# Side-chain requirements of a minibinder directed at RuvA

A surface that mixes exposed hydrocarbon with charged groups and free backbone carbonyls poses a chemical problem: a binder must cover the nonpolar parts without stripping water from polar atoms that it cannot pair. The site examined here, on the Holliday junction branch migration subunit RuvA from Peptoclostridium, was such a surface. Every structure and outcome described below was computed, and none was measured.

Target sequence: MYNYIKGRVEDISEGFVVLESSGIGYNINATFGTISRLSLGEEIKLHVKLIVREDEMSIYGFGTRDEKEMFELLIGVSSIGPRSAINILSFPESGSIAGYIMNADIRSLSKFPGVGKKTAERIVLELRDKLSKRGWTEQECALSEIPEHSELDEAVQALAALGYSESEARAAAAKAAETAQGTQELIKLSFKYLAR

Starting minibinder, 92 residues: GEEELYEKMKEVLREFMQENPVYKKYAFSDEQIEEVIELIREYGFSEEMKEKAEKFIEEHLKEPTPYAMHFEREFFRALSILEFMYIASKYQ

Folding the sequences together gives this model.
């Protein structure tokens, strides 16, 4: 029914966002990766899937088409409902899920919320070929929206918190990172370059 | 001085652990912010401080939901930033 919703972010909570579009506030269930990138007041577009059941009408939203595709594949597996699929895709290791499926890594899949050994086996059985045909091989796919932060980023944030401009801190820390071995040397060399 | 550093550390903790709407359900109280700073005052960034911080966040989170796991990761990232601030303050 609905392919996407474009609107303004009016509220953010654990597991959902409210998008206002043309005077309507849509409650949209979304993954951690999708929600964590949003800011209040921002105008965005989410790919959506409307799920209609006898006692439920829910909108599920995704920041990327790959994330939506993986959601749709997961809910096609028996014993995996929409809420379970959102939780699976919100797990910190969710960016590796395509690789786990392609490698038949039952152990890693069983660590996802609500996924036991039998469900993990069904996921591999039902989805491995589908992922292969779509070009989803052993590499991490674009559905990983969870930010990764480097030691360099942490150093820049620390220097900024101490009063240095972000651009000065980044330039100094980046130069220090070329030769620094470890955290203390990174900071020490960053200050050396800030003094210049 | 040294008290100014701790106030800046509290501000980082508030930003990471209290003010992010994604983690509204898990947000630290002001008392919890102070408690973490007191661990740092008493133990520095020693192994003992890190062990106590790990217990602190485990007791705070209770259940391993995906959002709780992300919040825990943010807590340790915040502590890493505070450690960088501490180290950096020695070279100013």
């Amino acid at each position: 029914m609905y392919n996407y919703i474009k609107g303004r972010v009016e509220d953010i909570s654990e597991g959902f966002v409210v998008l206002e579009s043309s005077g309507i506030g849509y409650n949209i269930n979304a993954t951690f990766g999708t929600i964590s990138r949003l800011s209040l007041g921002e105008e965005i577009k989410l790919h959506v899937k409307l799920i209609v059941r006898e006692d439920e009408m829910s909108i599920y939203g995704f920041g990327t088409r790959d994330e939506k595709e993986m959601f749709e594949l997961l809910i096609g597996v028996s014993s995996i409902g929409p809420r379970s699929a959102i939780n699976i895709l919100s797990f910190p290791e969710s960016g590796s899920i395509a690789g786990y499926i392609m490698n038949a890594d039952i152990r890693s899949l069983s660590k996802f919320p609500g996924v036991g050994k039998k469900t993990a086996e069904r996921i591999v059985l039902e989805l491995r070929d589908k992922l292969s045909k779509r070009g989803w091989t052993e590499q991490e796919c674009a559905l990983s929206e969870i930010p990764e932060h480097s030691e360099l980023d942490e150093a820049v944030q620390a220097l900024a918190a101490l009063g240095y401009s972000e651009s000065e801190a980044r330039a100094a820390a980046a130069k220090a990172a070329e030769t620094a071995q470890g955290t203390q040397e990174l900071i020490k060399l960053s200050f050396k370059y800030l003094a210049r | 001085g040294e008290e100014e550093l701790y106030e800046k550390m509290k501000e980082v903790l508030r930003e990471f652990m209290q003010e992010n709407p994604v983690y509204k359900k898990y947000a630290f109280s002001d008392e919890q912010i102070e408690e973490v700073i007191e661990l740092i005052r008493e133990y520095g960034f020693s192994e003992e401080m890190k062990e106590k911080a790990e217990k602190f966040i485990e007791e705070h989170l209770k259940e391993p939901t995906p959002y709780a796991m992300h919040f825990e990761r943010e807590f340790f990232r915040a502590l890493s930033i505070l450690e960088f601030m501490y180290i950096a303050s020695k070279y100013q």

In the starting model, the binder's fourth helix ran from the target's F32 and P92, past E151 and E154, to I187 and F191. A binder loop lay beside the target's I12 and E14. In each round, a script made one mutation in the incumbent, the best design so far, and the two were compared.

## 1. Y26V

The binder's loop residue Y26, which hydrogen-bonded to the target's E14, was changed to valine. The mutation was predicted to be tolerated, and the starting design remained the incumbent. V26 made no persistent target contact, suggesting that the hydrogen bond had contributed little.

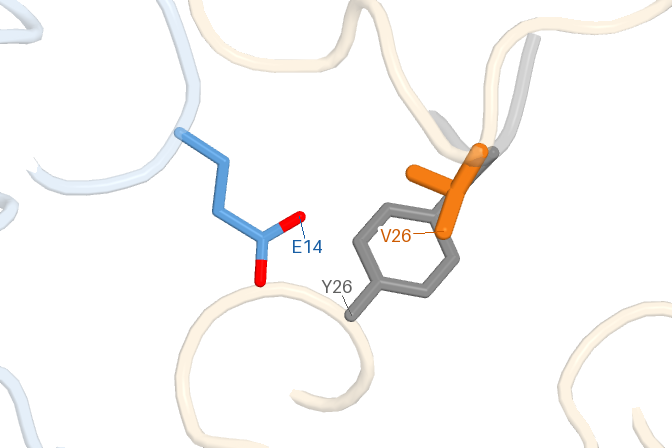
Y26V beside the target's E14, with the old side chain gray, the new one orange and target residues blue, as in all close-ups. Dashes in these pictures mark polar contacts in a single prediction; the text goes by what most predictions agree on, which may be fewer bonds.

## 2. S80R

On the fourth helix, arginine replaced S80, a hydrogen-bond partner of the target's E154. This was predicted to be advantageous, and the variant became the incumbent. R80 both packed against E154 and formed a salt bridge with it. A long cationic side chain probably suited the carboxylate better than a short, neutral hydroxyl.

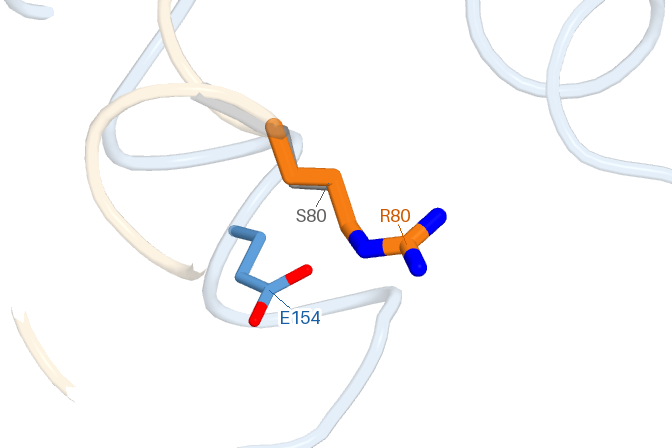
S80R with the target's E154.

## 3. F84K

One turn further along, F84 packed against the target's E151, E154, A155, A158, T183 and I187. Its replacement by lysine was predicted to be advantageous and was carried forward with S80R. K84 gave up A158, but formed salt bridges with E151 and E154 while still packing on E154, A155, T183 and I187. Lysine apparently matched both characters of this patch: its methylene groups covered nonpolar surface, and its amine paired with acids that a phenyl ring could not satisfy.

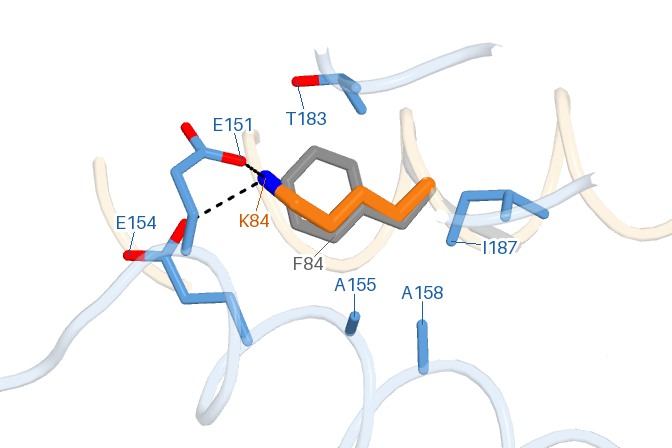
F84K among the target's E151, E154, A155, A158, T183 and I187.

## 4. Y67L

Near the start of the fourth helix, Y67 packed on the target's E14, G15 and F32 and hydrogen-bonded to the G15 backbone. Leucine here was predicted to be damaging and was discarded. L67 only grazed E14 and F32. The binder's V22 and Y23 also lost contact with the target's F32, and its Y26 with E14, so the tyrosine may have helped to seat the adjacent loop.

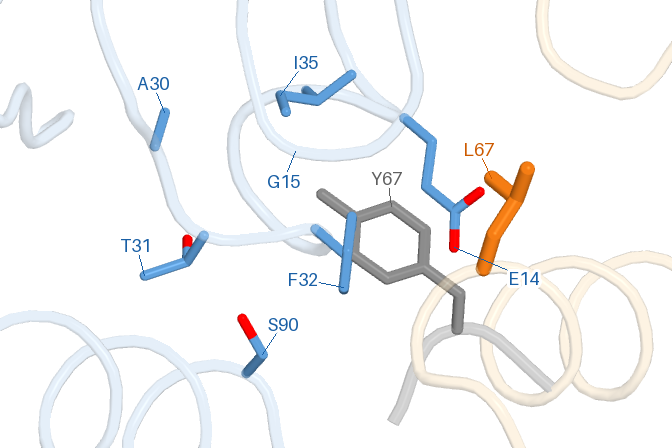
Y67L near the target's E14, G15 and F32.

## 5. H70F

The binder's H70 lay against the target's F32, P92 and I146 and hydrogen-bonded to the backbone of S90. Exchanging it for phenylalanine was predicted to be damaging. F70 kept the packing and extended it to the target's S90 and F91, but could make no hydrogen bond. Salt bridges from the binder's K25 and R73 to the target's E14 and E93, respectively, also disappeared. Broader packing evidently did not replace the fit of the smaller, polar ring.

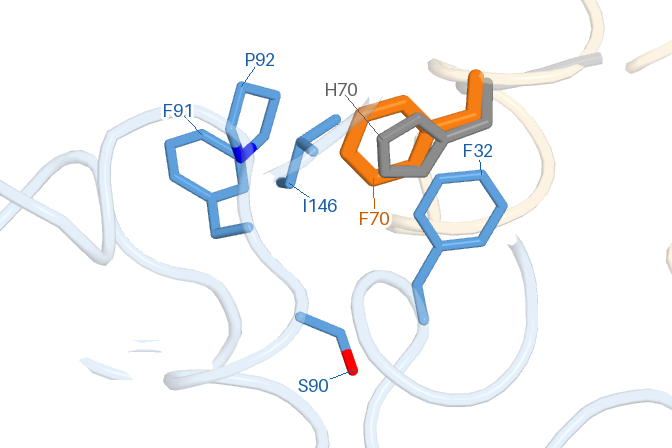
H70F with the target's F32, S90, F91, P92 and I146.

## 6. R77Y

Midway along the fourth helix, tyrosine replaced R77, which packed on the target's H149 and E154 and hydrogen-bonded to Q157. The prediction was that this would be tolerated, without gain, so the incumbent stood. Y77 preserved the packing but not the hydrogen bond. The binder's E74 gained a hydrogen bond to the target's H149, while its K84 went from a salt bridge with E151 to simple packing. These changes may have offset one another.

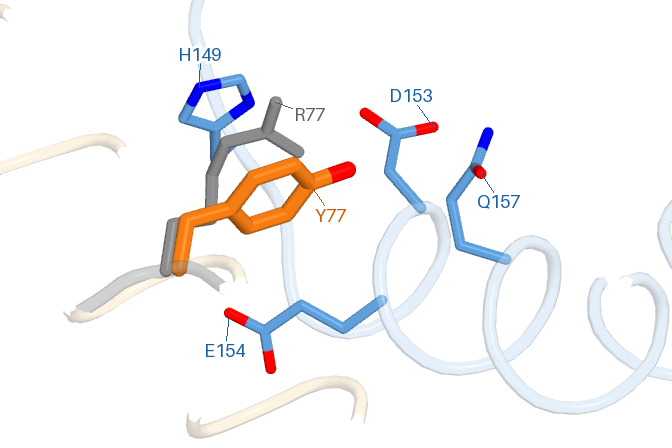
R77Y near the target's H149, E154 and Q157.

## 7. Y67M

Methionine was next placed at binder position 67, where tyrosine had touched the target's E14, G15 and F32. It was predicted to be damaging. M67 packed on E14 and F32 but lost G15, including the backbone hydrogen bond. Flexible nonpolar bulk therefore seemed an inadequate substitute for a ring bearing a hydroxyl.

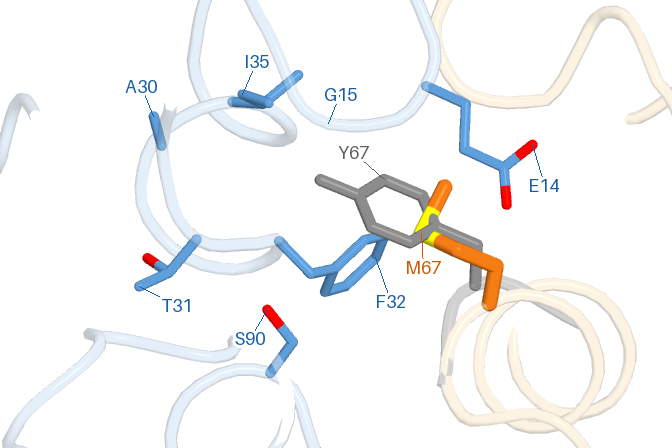
Y67M beside the target's E14, G15 and F32.

## 8. L5I

In the binder's first helix, L5 made only glancing contact with the target's L162. Isoleucine was predicted to be tolerated, leaving the incumbent unchanged. I5 was equally marginal, as might be expected of an isomer at the rim of the interface.

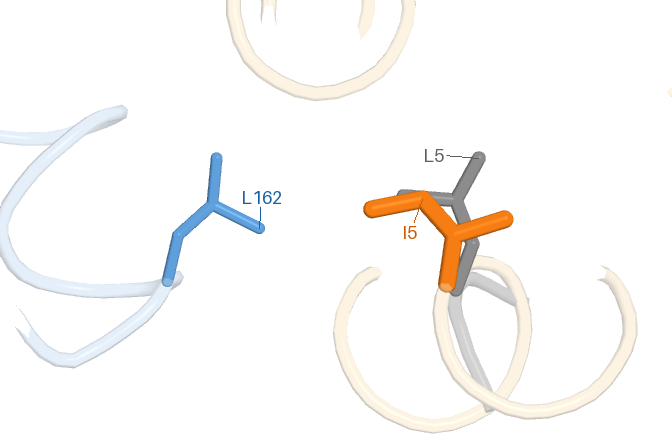
L5I near the target's L162.

## 9. Y26K

The binder's Y26, which in the incumbent both packed on and hydrogen-bonded to the target's E14, was changed to lysine. This mutation was predicted to be tolerated and was not adopted. K26 formed a salt bridge with E14, but the binder's K25 lost its own. One lysine appeared simply to have taken over from another.

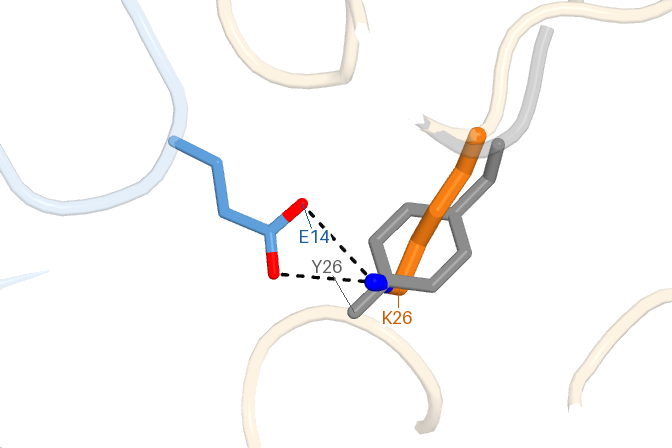
Y26K with the target's E14.

## 10. H70R

Arginine took the place of the binder's H70, removing the ring that met the target's F32, S90, P92 and I146. The models predicted it to be damaging. R70 hydrogen-bonded to the backbones of S90 and F91 and packed on F32 and P92, but lost I146. Nearby, the binder's Y67 no longer packed on the target's G15, nor its M69 on P92. Hydrogen bonding alone was thus insufficient, and the longer side chain may have disturbed its neighbours.

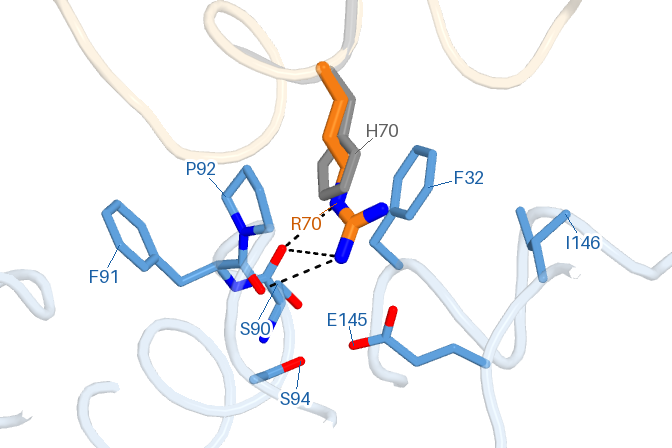
H70R among the target's F32, S90, F91, P92 and I146.

## 11. E54R

E54, on the binder's third helix, had no lasting contact with the target. Reversing its charge with arginine was predicted to be tolerated, and the incumbent was retained. R54 likewise made no contact, so added positive charge seemed to offer nothing this far from a partner.

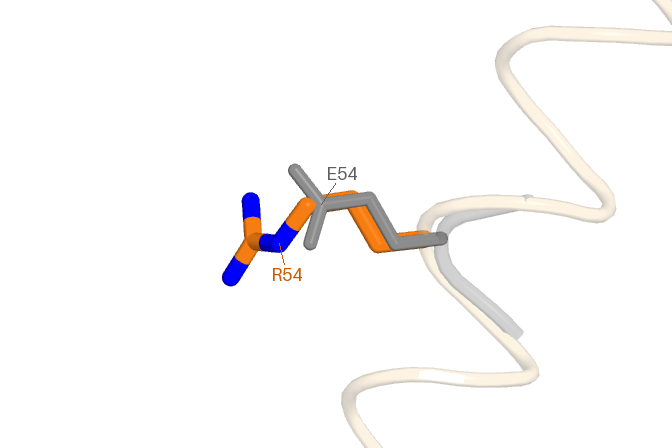
E54R, with no target residue close enough to be drawn.

## 12. Y67G

Glycine removed the binder's Y67 side chain, which had rested on the target's E14, G15 and F32. A damaging effect was predicted. G67 scarcely reached E14 and F32, and a new contact between the binder's V22 and the target's S36 did not compensate. The lost packing and hydrogen bond were the likely causes, perhaps compounded by glycine's poor helix propensity.

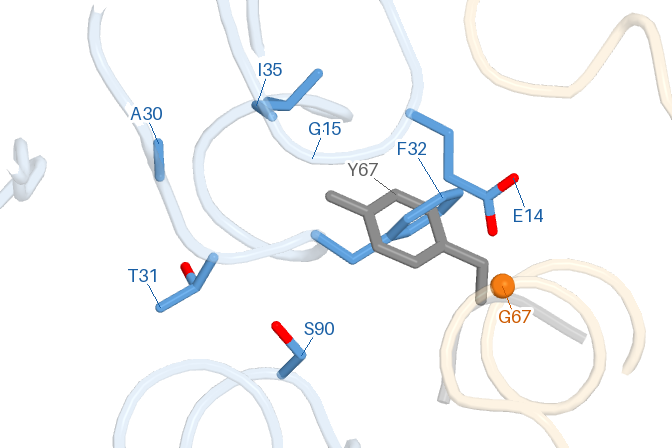
Y67G near the target's E14, G15 and F32.

## 13. H70Y

Tyrosine was substituted for the binder's H70, which packed on the target's F32, P92 and I146 and bonded to the S90 backbone. The change was predicted to be damaging. Y70 reproduced all these contacts, although the binder's R73 lost its salt bridge to the target's E93. The contacts did not clearly explain the result. Phenylalanine, arginine and tyrosine are all larger than histidine, however, which suggested a constraint on size or geometry.

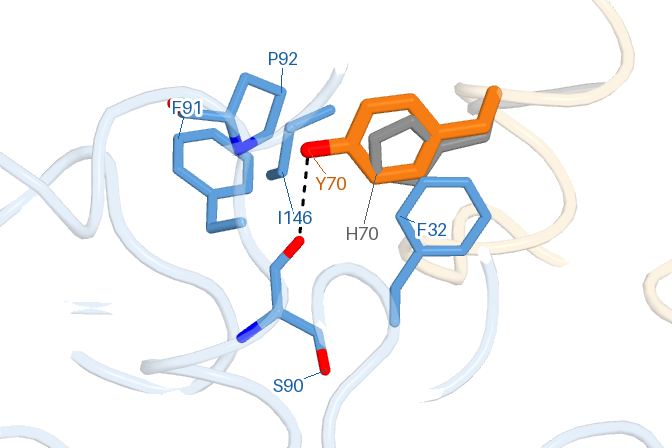
H70Y with the target's F32, S90, P92 and I146.

## 14. I87T

Toward the end of the fourth helix, threonine replaced I87, which packed on the target's Q184 and I187. Threonine was predicted to be tolerated, though it did not displace the incumbent. T87 touched only I187, and the binder's A88 lost contact with the target's F191. This end of the helix apparently had packing to spare.

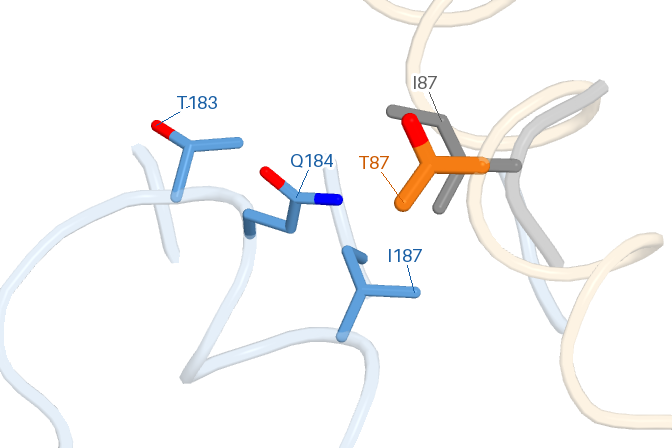
I87T beside the target's Q184 and I187.

## 15. K25Y

The binder's loop residue K25, salt-bridged to the target's E14, was mutated to tyrosine. This was predicted to be tolerated, and the incumbent stayed. Y25 packed on the target's S13 instead, and the binder's P21 gained contact with I12. The salt bridge was either of little value or balanced by the new packing.

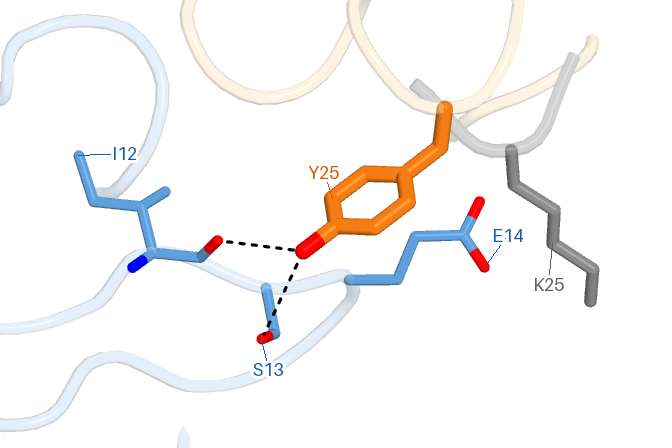
K25Y near the target's I12, S13 and E14.

## 16. Y91L

Near the binder's C-terminus, Y91 lay against the target's K188 and F191. For leucine, the predicted verdict was tolerance without improvement, and it was not kept. L91 maintained both contacts and added the target's I187. Nonpolar bulk seemed sufficient here, with no need for a ring or hydroxyl.

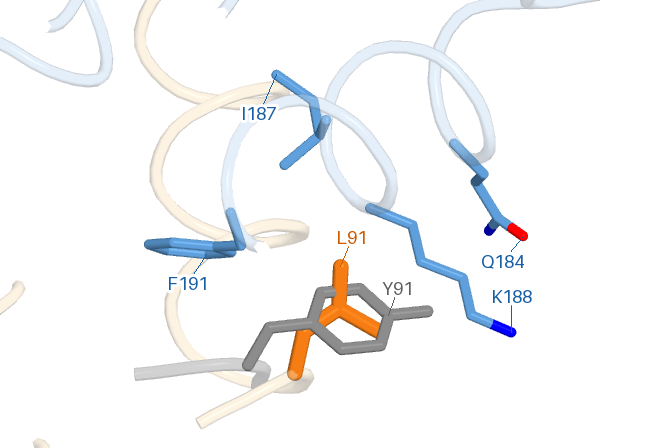
Y91L with the target's I187, K188 and F191.

## 17. P66I

At the start of the fourth helix, P66 packed on the target's N87, S90 and F91. Isoleucine was predicted to be advantageous, and this variant became the incumbent. I66 kept N87 and S90 and exchanged F91 for P113. The binder's P21 gained packing on the target's I12 and its K24 a salt bridge with D11, while its R73 lost the bridge to E93. The branched side chain probably reached further across the surface than proline's ring, although the shifts elsewhere may also have contributed.

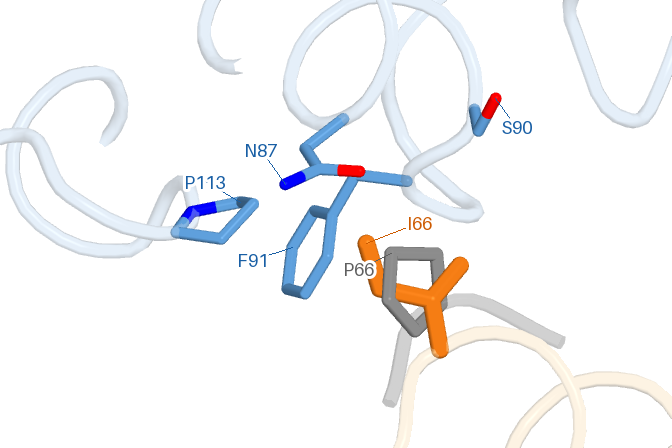
P66I among the target's N87, S90, F91 and P113.

## 18. Y67L

Leucine was tried again at binder position 67, now beside I66, where tyrosine packed on the target's E14 and F32 and hydrogen-bonded to the G15 backbone. It was predicted to be damaging and was rejected. L67 packed on E14 and F32 but lacked the hydrogen bond. The binder's P21, V22 and K24 lost their respective contacts with the target's I12, I35 and D11, again suggesting that the tyrosine supported the loop.

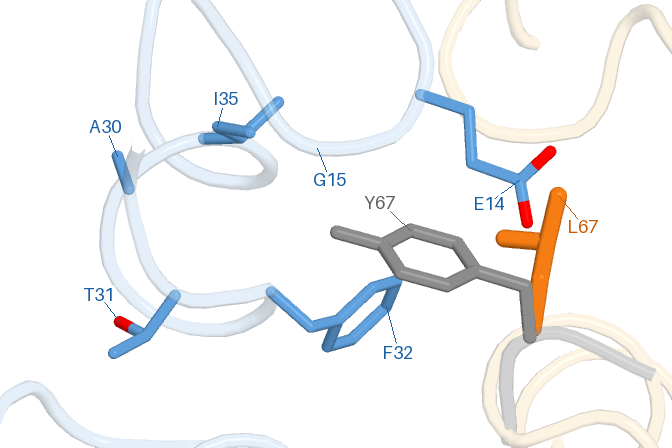
Y67L in the I66 background, beside the target's E14, G15 and F32.

## The final design and the preferences of the site

The best design overall carried P66I/S80R/F84K. It was predicted to be far superior to the starting design, and its interface was modelled with confidence.

Final sequence: GEEELYEKMKEVLREFMQENPVYKKYAFSDEQIEEVIELIREYGFSEEMKEKAEKFIEEHLKEPTIYAMHFEREFFRALRILEKMYIASKYQ

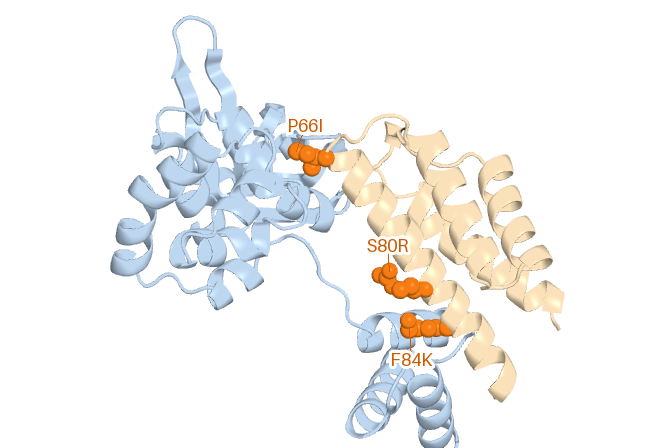
The final complex, with the target pale blue, the binder pale orange and the side chains that differ from the start as orange spheres.

The predictions favored an interface carried by the binder's fourth helix. At its start, they preferred isoleucine to proline at position 66, against the target's N87, S90 and P113. They favored tyrosine at 67, covering the target's F32 and bonding to the G15 backbone, and histidine at 70, fitted against F32, P92 and I146 while bonding to the S90 backbone. Further along, they favored long cationic side chains, arginine at 80 and lysine at 84, for the target's acidic patch of E151 and E154.

Binder positions 5, 25, 26, 54, 77, 87 and 91 accepted the alternatives tried, with no predicted gain. The choices to avoid, on these predictions, were aliphatic residues or glycine at 67, larger replacements for histidine at 70, and a purely hydrophobic ring at 84, where the target's carboxylates needed a partner.